Client: The target is an HPr domain-containing protein: MIERSFRMTDPQGMHARPASAVVKVAKGFSSDLTLIAEDSVSLKNMMKILSQGIQPGTAFTVQASGEDESAAIQAIADVLKNEGLAEEA

The starting nanobody is: QLQLVESGGGLVQAGGSLRLSCTASGSTKVMGWFRQGPGKEREFVASIFWSGGRANYADSVKGRFTISRDNAKNTLYLQMNSLKSEDTAVYYCAAVEDDKDEEDENHWGKGTRVTVSS

In silico complex, binder last:
């Protein structure tokens, strides 16, 4: 299991567009991918991600556990950075 | 156990409108709609926070679909306007219960079919 921490930089927070982008990437991996914010929720479940209500400037953590965990967490970090959604904290 | 019952699906011509309803048997934090077209994976359509009413929409439906709720009836609505053939799908009501840490599981309805003919 590995984890990386981020701060939300999208001015609308974790809204439908960024959540959808993250879910699409997450579903490409077999590892368990967990978003830790108010609660711990799967990064493969869009409704659960949206339910966290992550606002701009708020920190969150991504955990990856599985056979492809290193590739998975890197791919999540890349989509967060490349889309301008979050920066690593 | 939370139960979700959808209704309002049917056959409609392109450019037409439909209104879907979903009644929940208990309290929810967020409710929303997903859809699954022929040969496709289930995709997000819209969601709304039960408190505060903040809504989220997929880009493909923004401006055409409106999600709303009636708290007194514990009912979620999806007003679908300017329907296109690509909107043809089974539409599923989904919900997240307040503060429950259930792994990867939404609560789902059984779905209601929408067919948009050209």
């Amino acid at each position: 299991m590995i984890e990386r921490s981020f701060r939300m930089t999208d001015p609308q927070g974790m809204h439908a567009r960024p959540a959808s982008a993250v879910v699409k990437v997450a579903k490409g991996f077999s590892s368990d991918l967990t978003l830790i914010a108010e609660d711990s929720v799967s990064l493969k479940n869009m409704m659960k991600i949206l339910s966290q209500g992550i606002q701009p400037g708020t920190a969150f953590t991504v955990q990856a556990s599985g056979e492809d965990e290193s590739a998975a967490i890197q791919a999540i970090a890349d989509v967060l950075k490349n889309e301008g959604l979050a920066e690593e904290a | 156990q939370l139960q979700l019952v959808e209704s309002g699906g049917g056959l409609v011509q392109a450019g037409g409108s439909l209104r879907l309803s979903c009644t929940a048997s208990g309290s929810t934090k967020v409710m929303g709609w997903f859809r699954q077209g022929p040969g496709k994976e289930r995709e997000f359509v819209a969601s709304i926070f039960w408190s505060g009413g903040r809504a989220n929409y997929a880009d493909s439906v923004k401006g055409r679909f409106t999600i709303s709720r009636d708290n007194a009836k514990n009912t979620l609505y999806l007003q679908m306007n300017s329907l296109k053939s690509e909107d043809t799908a089974v539409y599923y009501c989904a919900a997240v219960e307040d503060d429950k840490d259930e792994e990867d599981e939404n609560h789902w309805g059984k779905g209601t079919r929408v067919t948009v003919s050209s």

Consultant: All structures and binding effects here are predicted rather than measured, and may be mistaken.

Client: Numbering sequentially along each chain, what does the binder mutation M31L do?

Consultant: Met31 only grazes target Met47. Predicted affinity is essentially unchanged, so the parent sequence stays. Leucine is just as peripheral, which probably explains the tolerance.

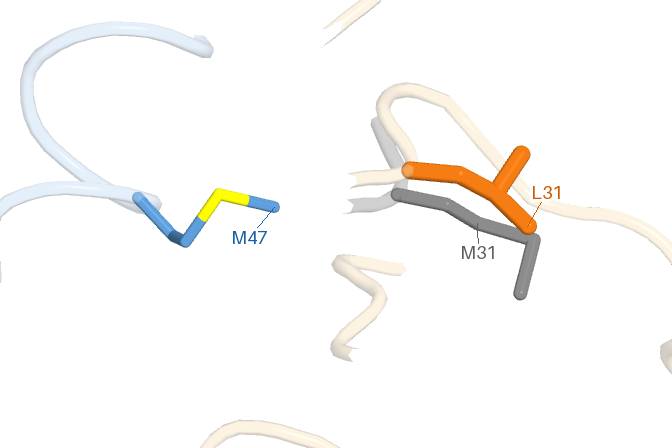
M31L beside target Met47, with the old side chain gray, the new one orange and the target blue. In every panel, a dashed line is a polar contact in that particular model; the text follows the consensus of the predictions, so the two can differ.

Client: And V96L+D101T?

Consultant: Val96 rests against target Met47 and Lys48, while Asp101 brushes target Ser40. Predicted affinity holds about level, and neither mutation is kept. Leu96 also reaches target Asn45, but the binder shifts and loses contacts with target Ser51 and Ala16, perhaps cancelling any gain.

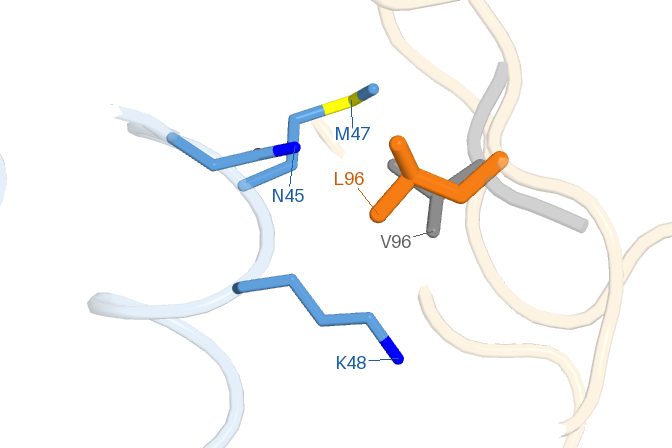
V96L with target Asn45, Met47 and Lys48, the old binder overlaid on the new pose.

Client: What about V30S+N106F?

Consultant: Val30 touches target Met47 and Ser51; Asn106 hydrogen-bonds to target Asn45 and also meets Met47. Predicted affinity falls sharply. No reliable binding arrangement emerges, so lost packing and lost hydrogen bonding both remain possible causes.

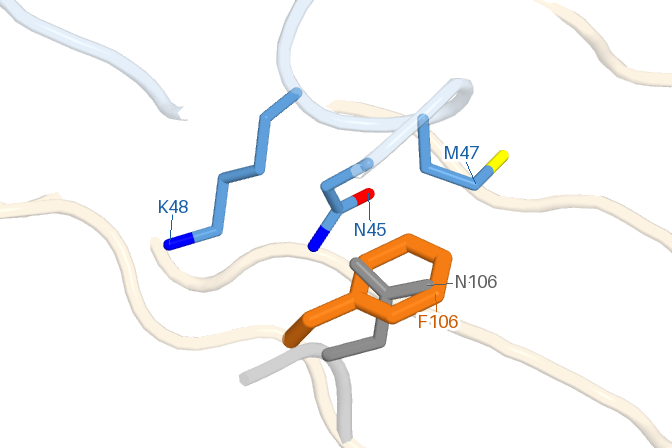
N106F overlaid on the earlier pose, with target Asn45, Met47 and Lys48.

Client: How does D99Y+N106W fare?

Consultant: Asp99 has no stable contact, whereas Asn106 bonds to target Asn45. This mutant is predicted to bind far worse and cannot be placed reliably. Replacing Asn106 with a bulky ring is the shared suspect, though never isolated.

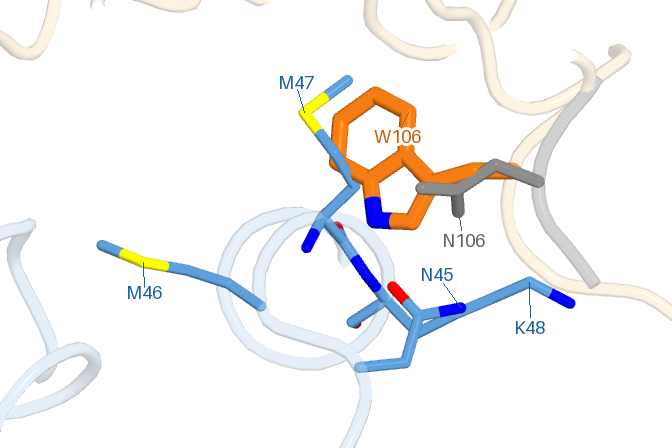
N106W overlaid on the earlier pose, with target Asn45 through Lys48.

Client: And S47W?

Consultant: The binder's Ser47 lies against the target's Met47. Predicted affinity decreases. The mutant's placement is uncertain, but tryptophan may simply need more room than there is.

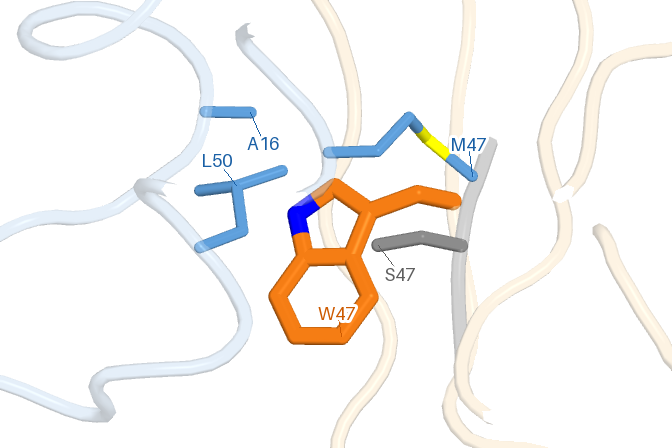
S47W with target Ala16, Met47 and Leu50.

Client: What happens with V30Y+V96I?

Consultant: Both valines touch target Met47, with Val30 also on target Ser51 and Val96 on target Lys48. Predicted affinity rises, making this the parent sequence. Tyr30 adds contact with Lys48, plausibly through its broad ring, while Ile96 keeps valine's partners. Binder Asp101 gains a backbone hydrogen bond with target Ser42, and other contacts rearrange. This pair alone cannot assign the credit.

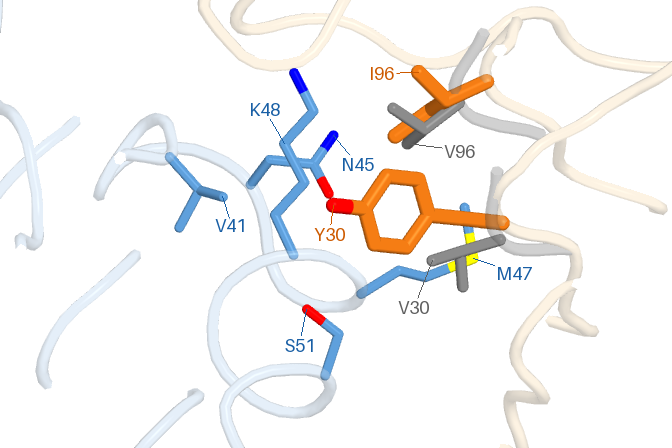
V30Y+V96I with target Met47, Lys48 and Ser51, the old binder overlaid on the new pose.

Client: What does E105A do?

Consultant: In this parent sequence, Glu105 only skims target Asn45. Predicted affinity is much lower. Alanine skims it too, but binder Asp101 and Glu103 lose backbone hydrogen bonds to target Lys48, and Asp101 releases target Ser42. Glutamate may therefore support the loop's shape.

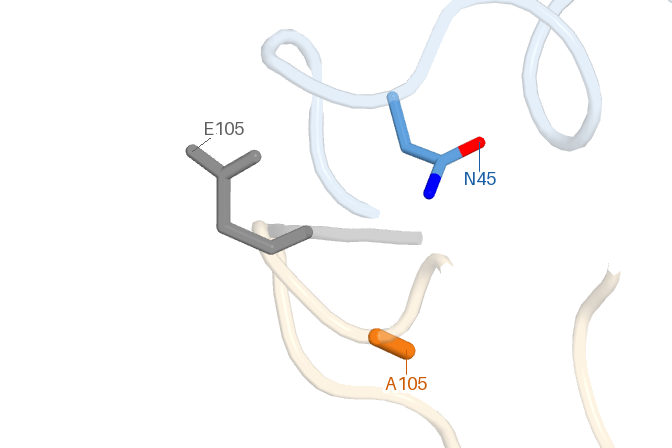
E105A beside target Asn45.

Client: And E103Y+D104Y?

Consultant: Glu103's backbone bonds to target Lys48. Asp104 hydrogen-bonds to target Ser42 and, through its backbone, Asn45, while touching Lys44. The pair is predicted to impair binding. Tyr103 has no lasting contact; Tyr104 bonds to target Asp32 and leans on Ser42 and Lys44. That apparently cannot replace the original hydrogen bonds, and neighboring ones also disappear.

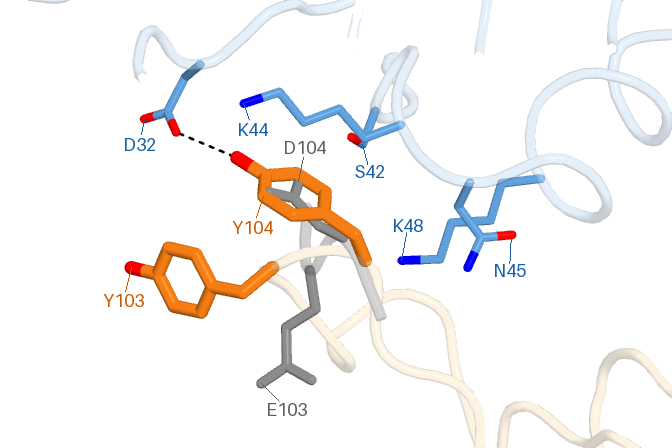
E103Y+D104Y with target Asp32, Ser42, Lys44, Asn45 and Lys48.

Client: How about A95W?

Consultant: Ala95 hardly reaches target Met47. Predicted affinity is lower. Tryptophan makes the same marginal contact, so the contacts leave this unexplained.

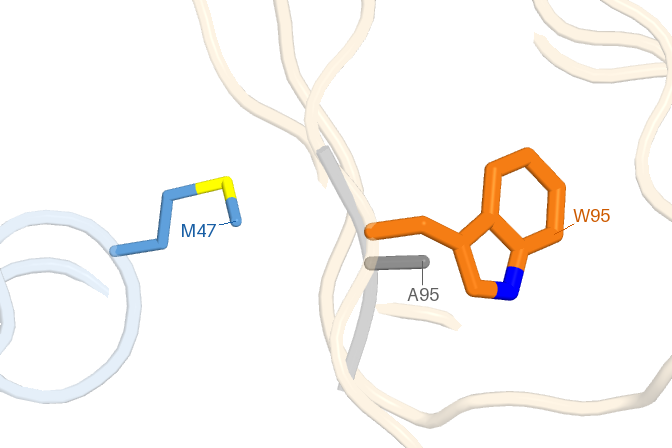
A95W beside target Met47.

Client: What comes of A55T+E102L?

Consultant: Ala55 has no consistent partner, and Glu102 grazes target Ser42 and Lys48. Predicted affinity increases, and both mutations enter the parent sequence. Thr55 remains unengaged, while Leu102 settles against target Ser40 and Val41. Nonpolar packing on that strand is the likelier explanation, though Thr55 could contribute.

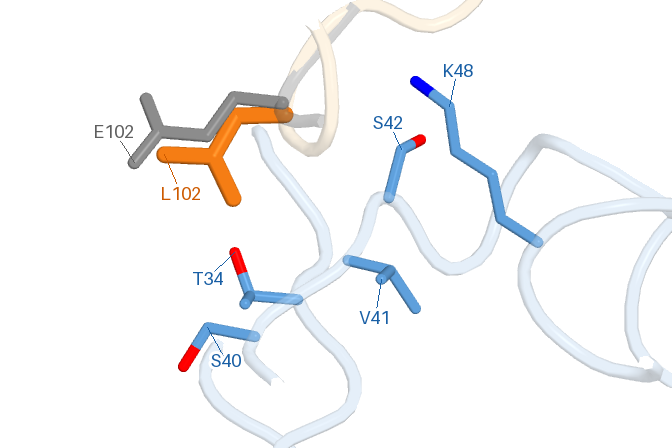
E102L with target Ser40, Val41, Ser42 and Lys48.

Client: And A94I+N106S?

Consultant: Ala94 contacts target Met47, and Asn106 bonds to target Asn45. Predicted affinity falls steeply. Ile94 still meets Met47, but Ser106 disengages and binder Asp101 loses its hold on target Val41, Ser42 and Lys48. Serine may be too short, or isoleucine may displace the loop.

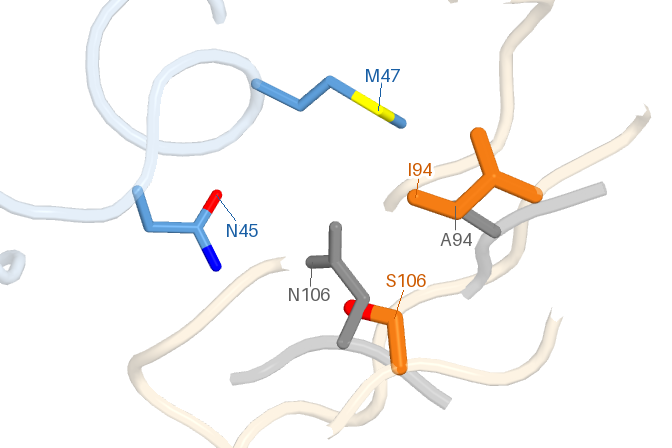
A94I+N106S with target Asn45 and Met47.

Client: What about reverting with I96V?

Consultant: Ile96 sits against target Met47 and Lys48. The mutant is predicted to bind better and becomes the parent sequence. Val96 retains only the Lys48 contact, so an easier fit may matter more than extra packing. This suggests that Tyr30 drives the gain from V30Y+V96I.

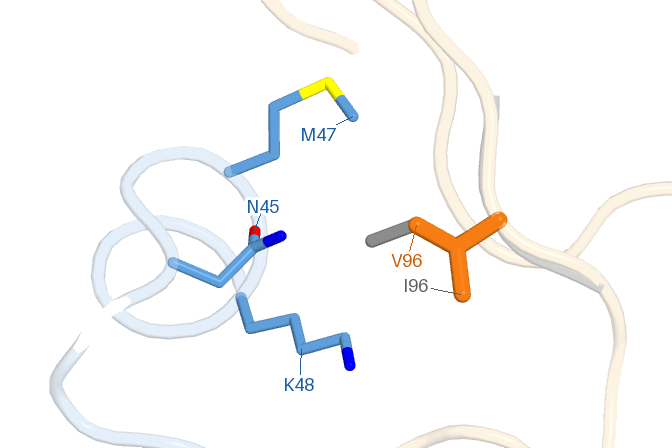
I96V with target Asn45, Met47 and Lys48.

Client: How does R54Y+A95V do?

Consultant: Arg54 forms a salt bridge with target Glu38, bonds to the backbone of target Ser51 and touches target Gly53. Ala95 brushes target Met47. Predicted affinity decreases greatly. Tyr54 lies against Ser51 and Gly53 without either polar interaction, a likely cost. Val95 remains peripheral but could share the blame.

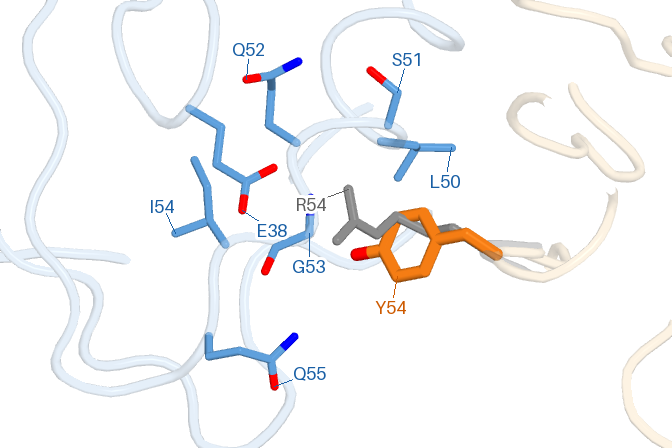
R54Y with target Glu38, Ser51 and Gly53.

Client: And R54S alone?

Consultant: Arg54 starts with those same partners. Predicted affinity falls. Ser54 makes no stable contact, and binder Tyr30 comes away from target Met47 and Lys48. Arginine's reach and positive charge seem to suit this site.

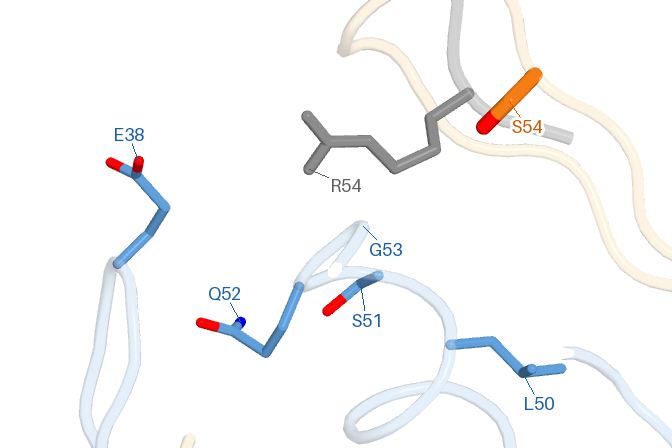
R54S with target Glu38, Ser51 and Gly53.

Client: What about R54F+L102M?

Consultant: Arg54 pairs with target Glu38, and Leu102 covers target Ser40 and Val41. This mutant is predicted to bind worse. Phe54 merely grazes target Ser51, while Met102 touches target Thr34 and Val41. Losing the salt bridge would fit the other Arg54 mutants, although methionine's effect is not separated.

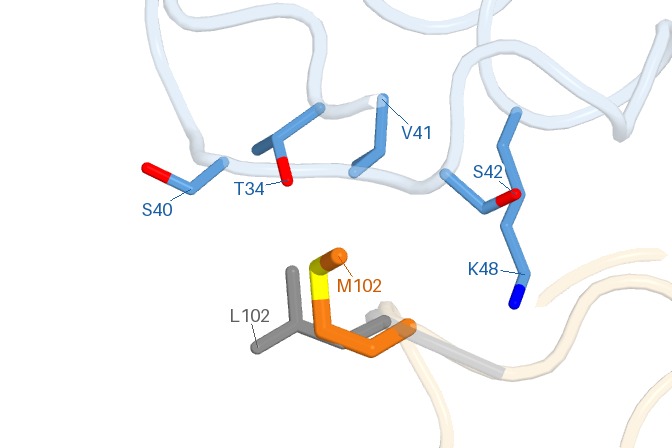
L102M with target Thr34, Ser40 and Val41.

Client: And F49K+V96I?

Consultant: Phe49 rests on target Ser51, and Val96 on target Lys48. Predicted affinity is about the same, so the parent sequence stands. Lys49 keeps the Ser51 contact and adds salt bridges to target Glu38 and Asp39; Ile96 regains target Met47. Since isoleucine alone is less favorable than valine, lysine may be offsetting its cost.

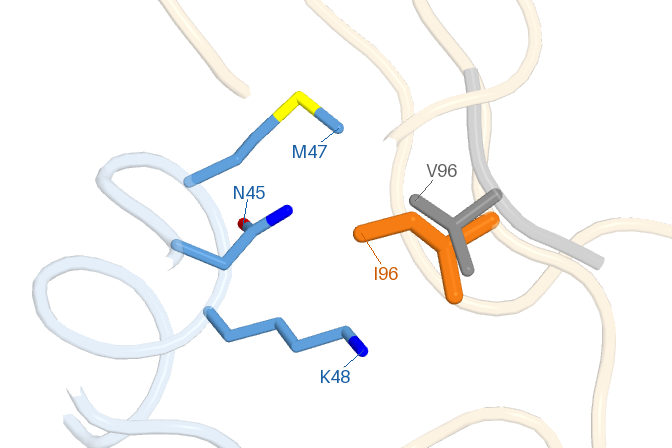
V96I with target Asn45, Met47 and Lys48.

Client: What does L102S do?

Consultant: Leu102 lies over target Ser40 and Val41. With serine, predicted affinity is lower. It only brushes target Ser42 and Lys48, as glutamate does, supporting the idea that this strand favors a larger nonpolar partner.

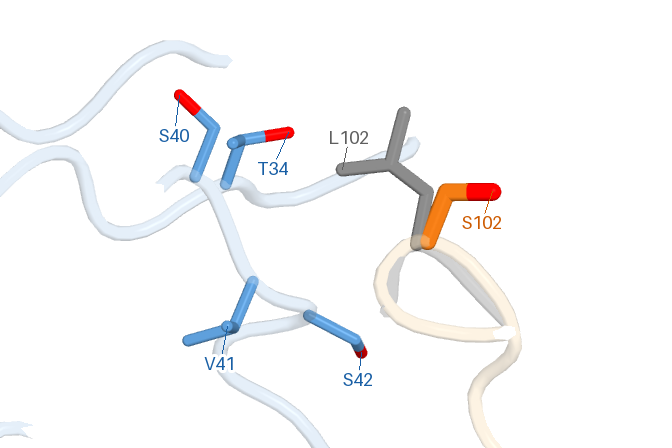
L102S with target Thr34, Ser40, Val41 and Ser42.

Client: How about N56Y+D101N?

Consultant: Asn56 touches target Leu50. Asp101 meets target Val41 and makes backbone bonds to Ser42 and Lys48, but sits near the like-charged target Asp39. Predicted affinity decreases. Asn101 keeps those contacts without the repulsion, and Tyr56 adds a bond to Leu50's backbone. Binder Tyr30 gains a bond to target Ser51, while binder Phe49 and Ala94 lose their packing. Those losses may outweigh the gains, but the cause is unclear.

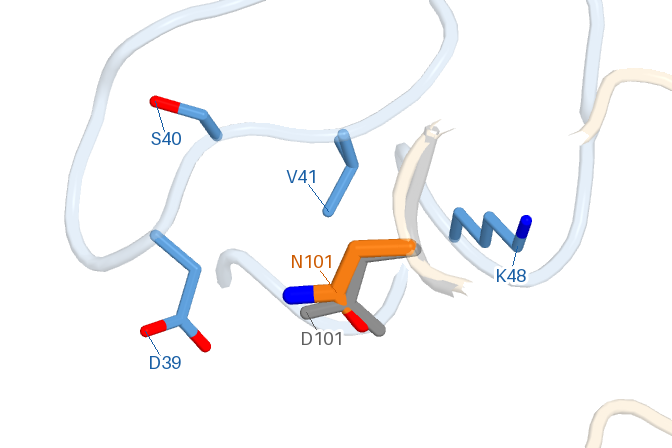
D101N with target Asp39, Ser40, Val41 and Lys48.

Client: And D104N+N106D?

Consultant: Asp104 engages target Ser42, Lys44 and Asn45, and Asn106 bonds to that same Asn45. Predicted affinity is far lower. Asp106 preserves its bond and touches target Met47, but Asn104 only skims target Asn45 and Lys48, and contacts shift elsewhere. Losing Asp104's hydrogen bonds is a plausible cause, as is the new charge at 106.

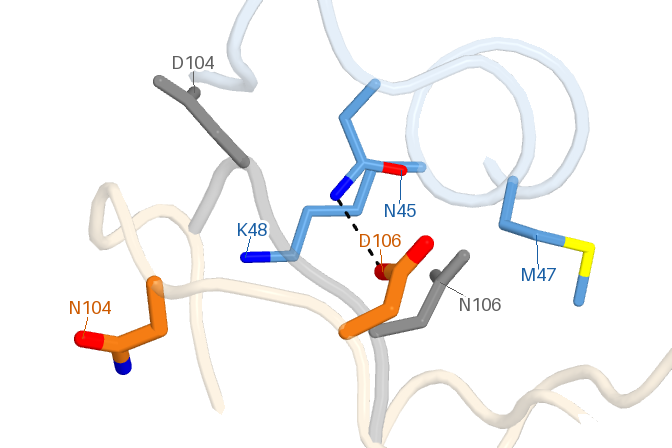
D104N+N106D with target Asn45, Met47 and Lys48, the old binder overlaid on the new pose.

Client: Which design ranks highest overall?

Consultant: The one carrying V30Y+A55T+E102L, with valine back at 96. Its predicted affinity is far higher than the starting nanobody's, and its interface is modelled with confidence. Its sequence is: QLQLVESGGGLVQAGGSLRLSCTASGSTKYMGWFRQGPGKEREFVASIFWSGGRTNYADSVKGRFTISRDNAKNTLYLQMNSLKSEDTAVYYCAAVEDDKDLEDENHWGKGTRVTVSS

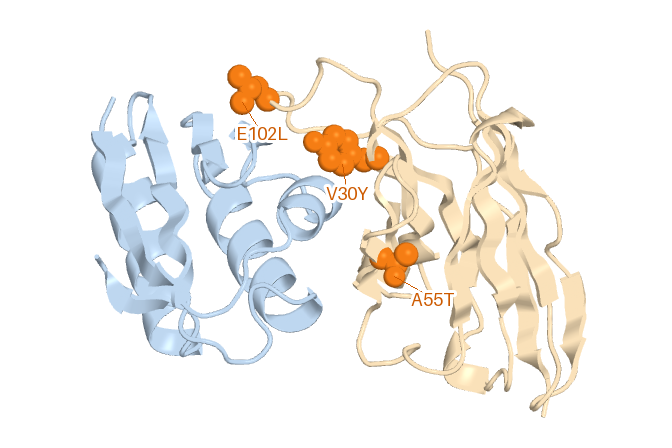
The whole complex, with the target pale blue, the binder pale orange and side chains differing from the start as orange spheres.

Client: So what does this target want from a binder?

Consultant: The predictions favor close packing around the target's helical Met47, Lys48, Leu50 and Ser51. The binder supplies aromatic Tyr30, Phe34, Phe44 and Phe49 alongside compact Ser47, Ala94 and Val96, though lysine appears acceptable at 49. They also favor a long, positive Arg54 facing target Glu38 and a nonpolar Leu102 against target Ser40 and Val41.

The binder loop from Lys100 to Asn106 carries hydrogen bonds to target Ser42, Asn45 and Lys48, many through its backbone. Predicted binding is best with Asp104, Glu105 and Asn106 retained, even though Glu105 scarcely meets the target. The predictions argue against tryptophan at binder positions 47 or 95, serine at 102, replacing Arg54, and trading that loop's hydrogen bonds for aromatic bulk.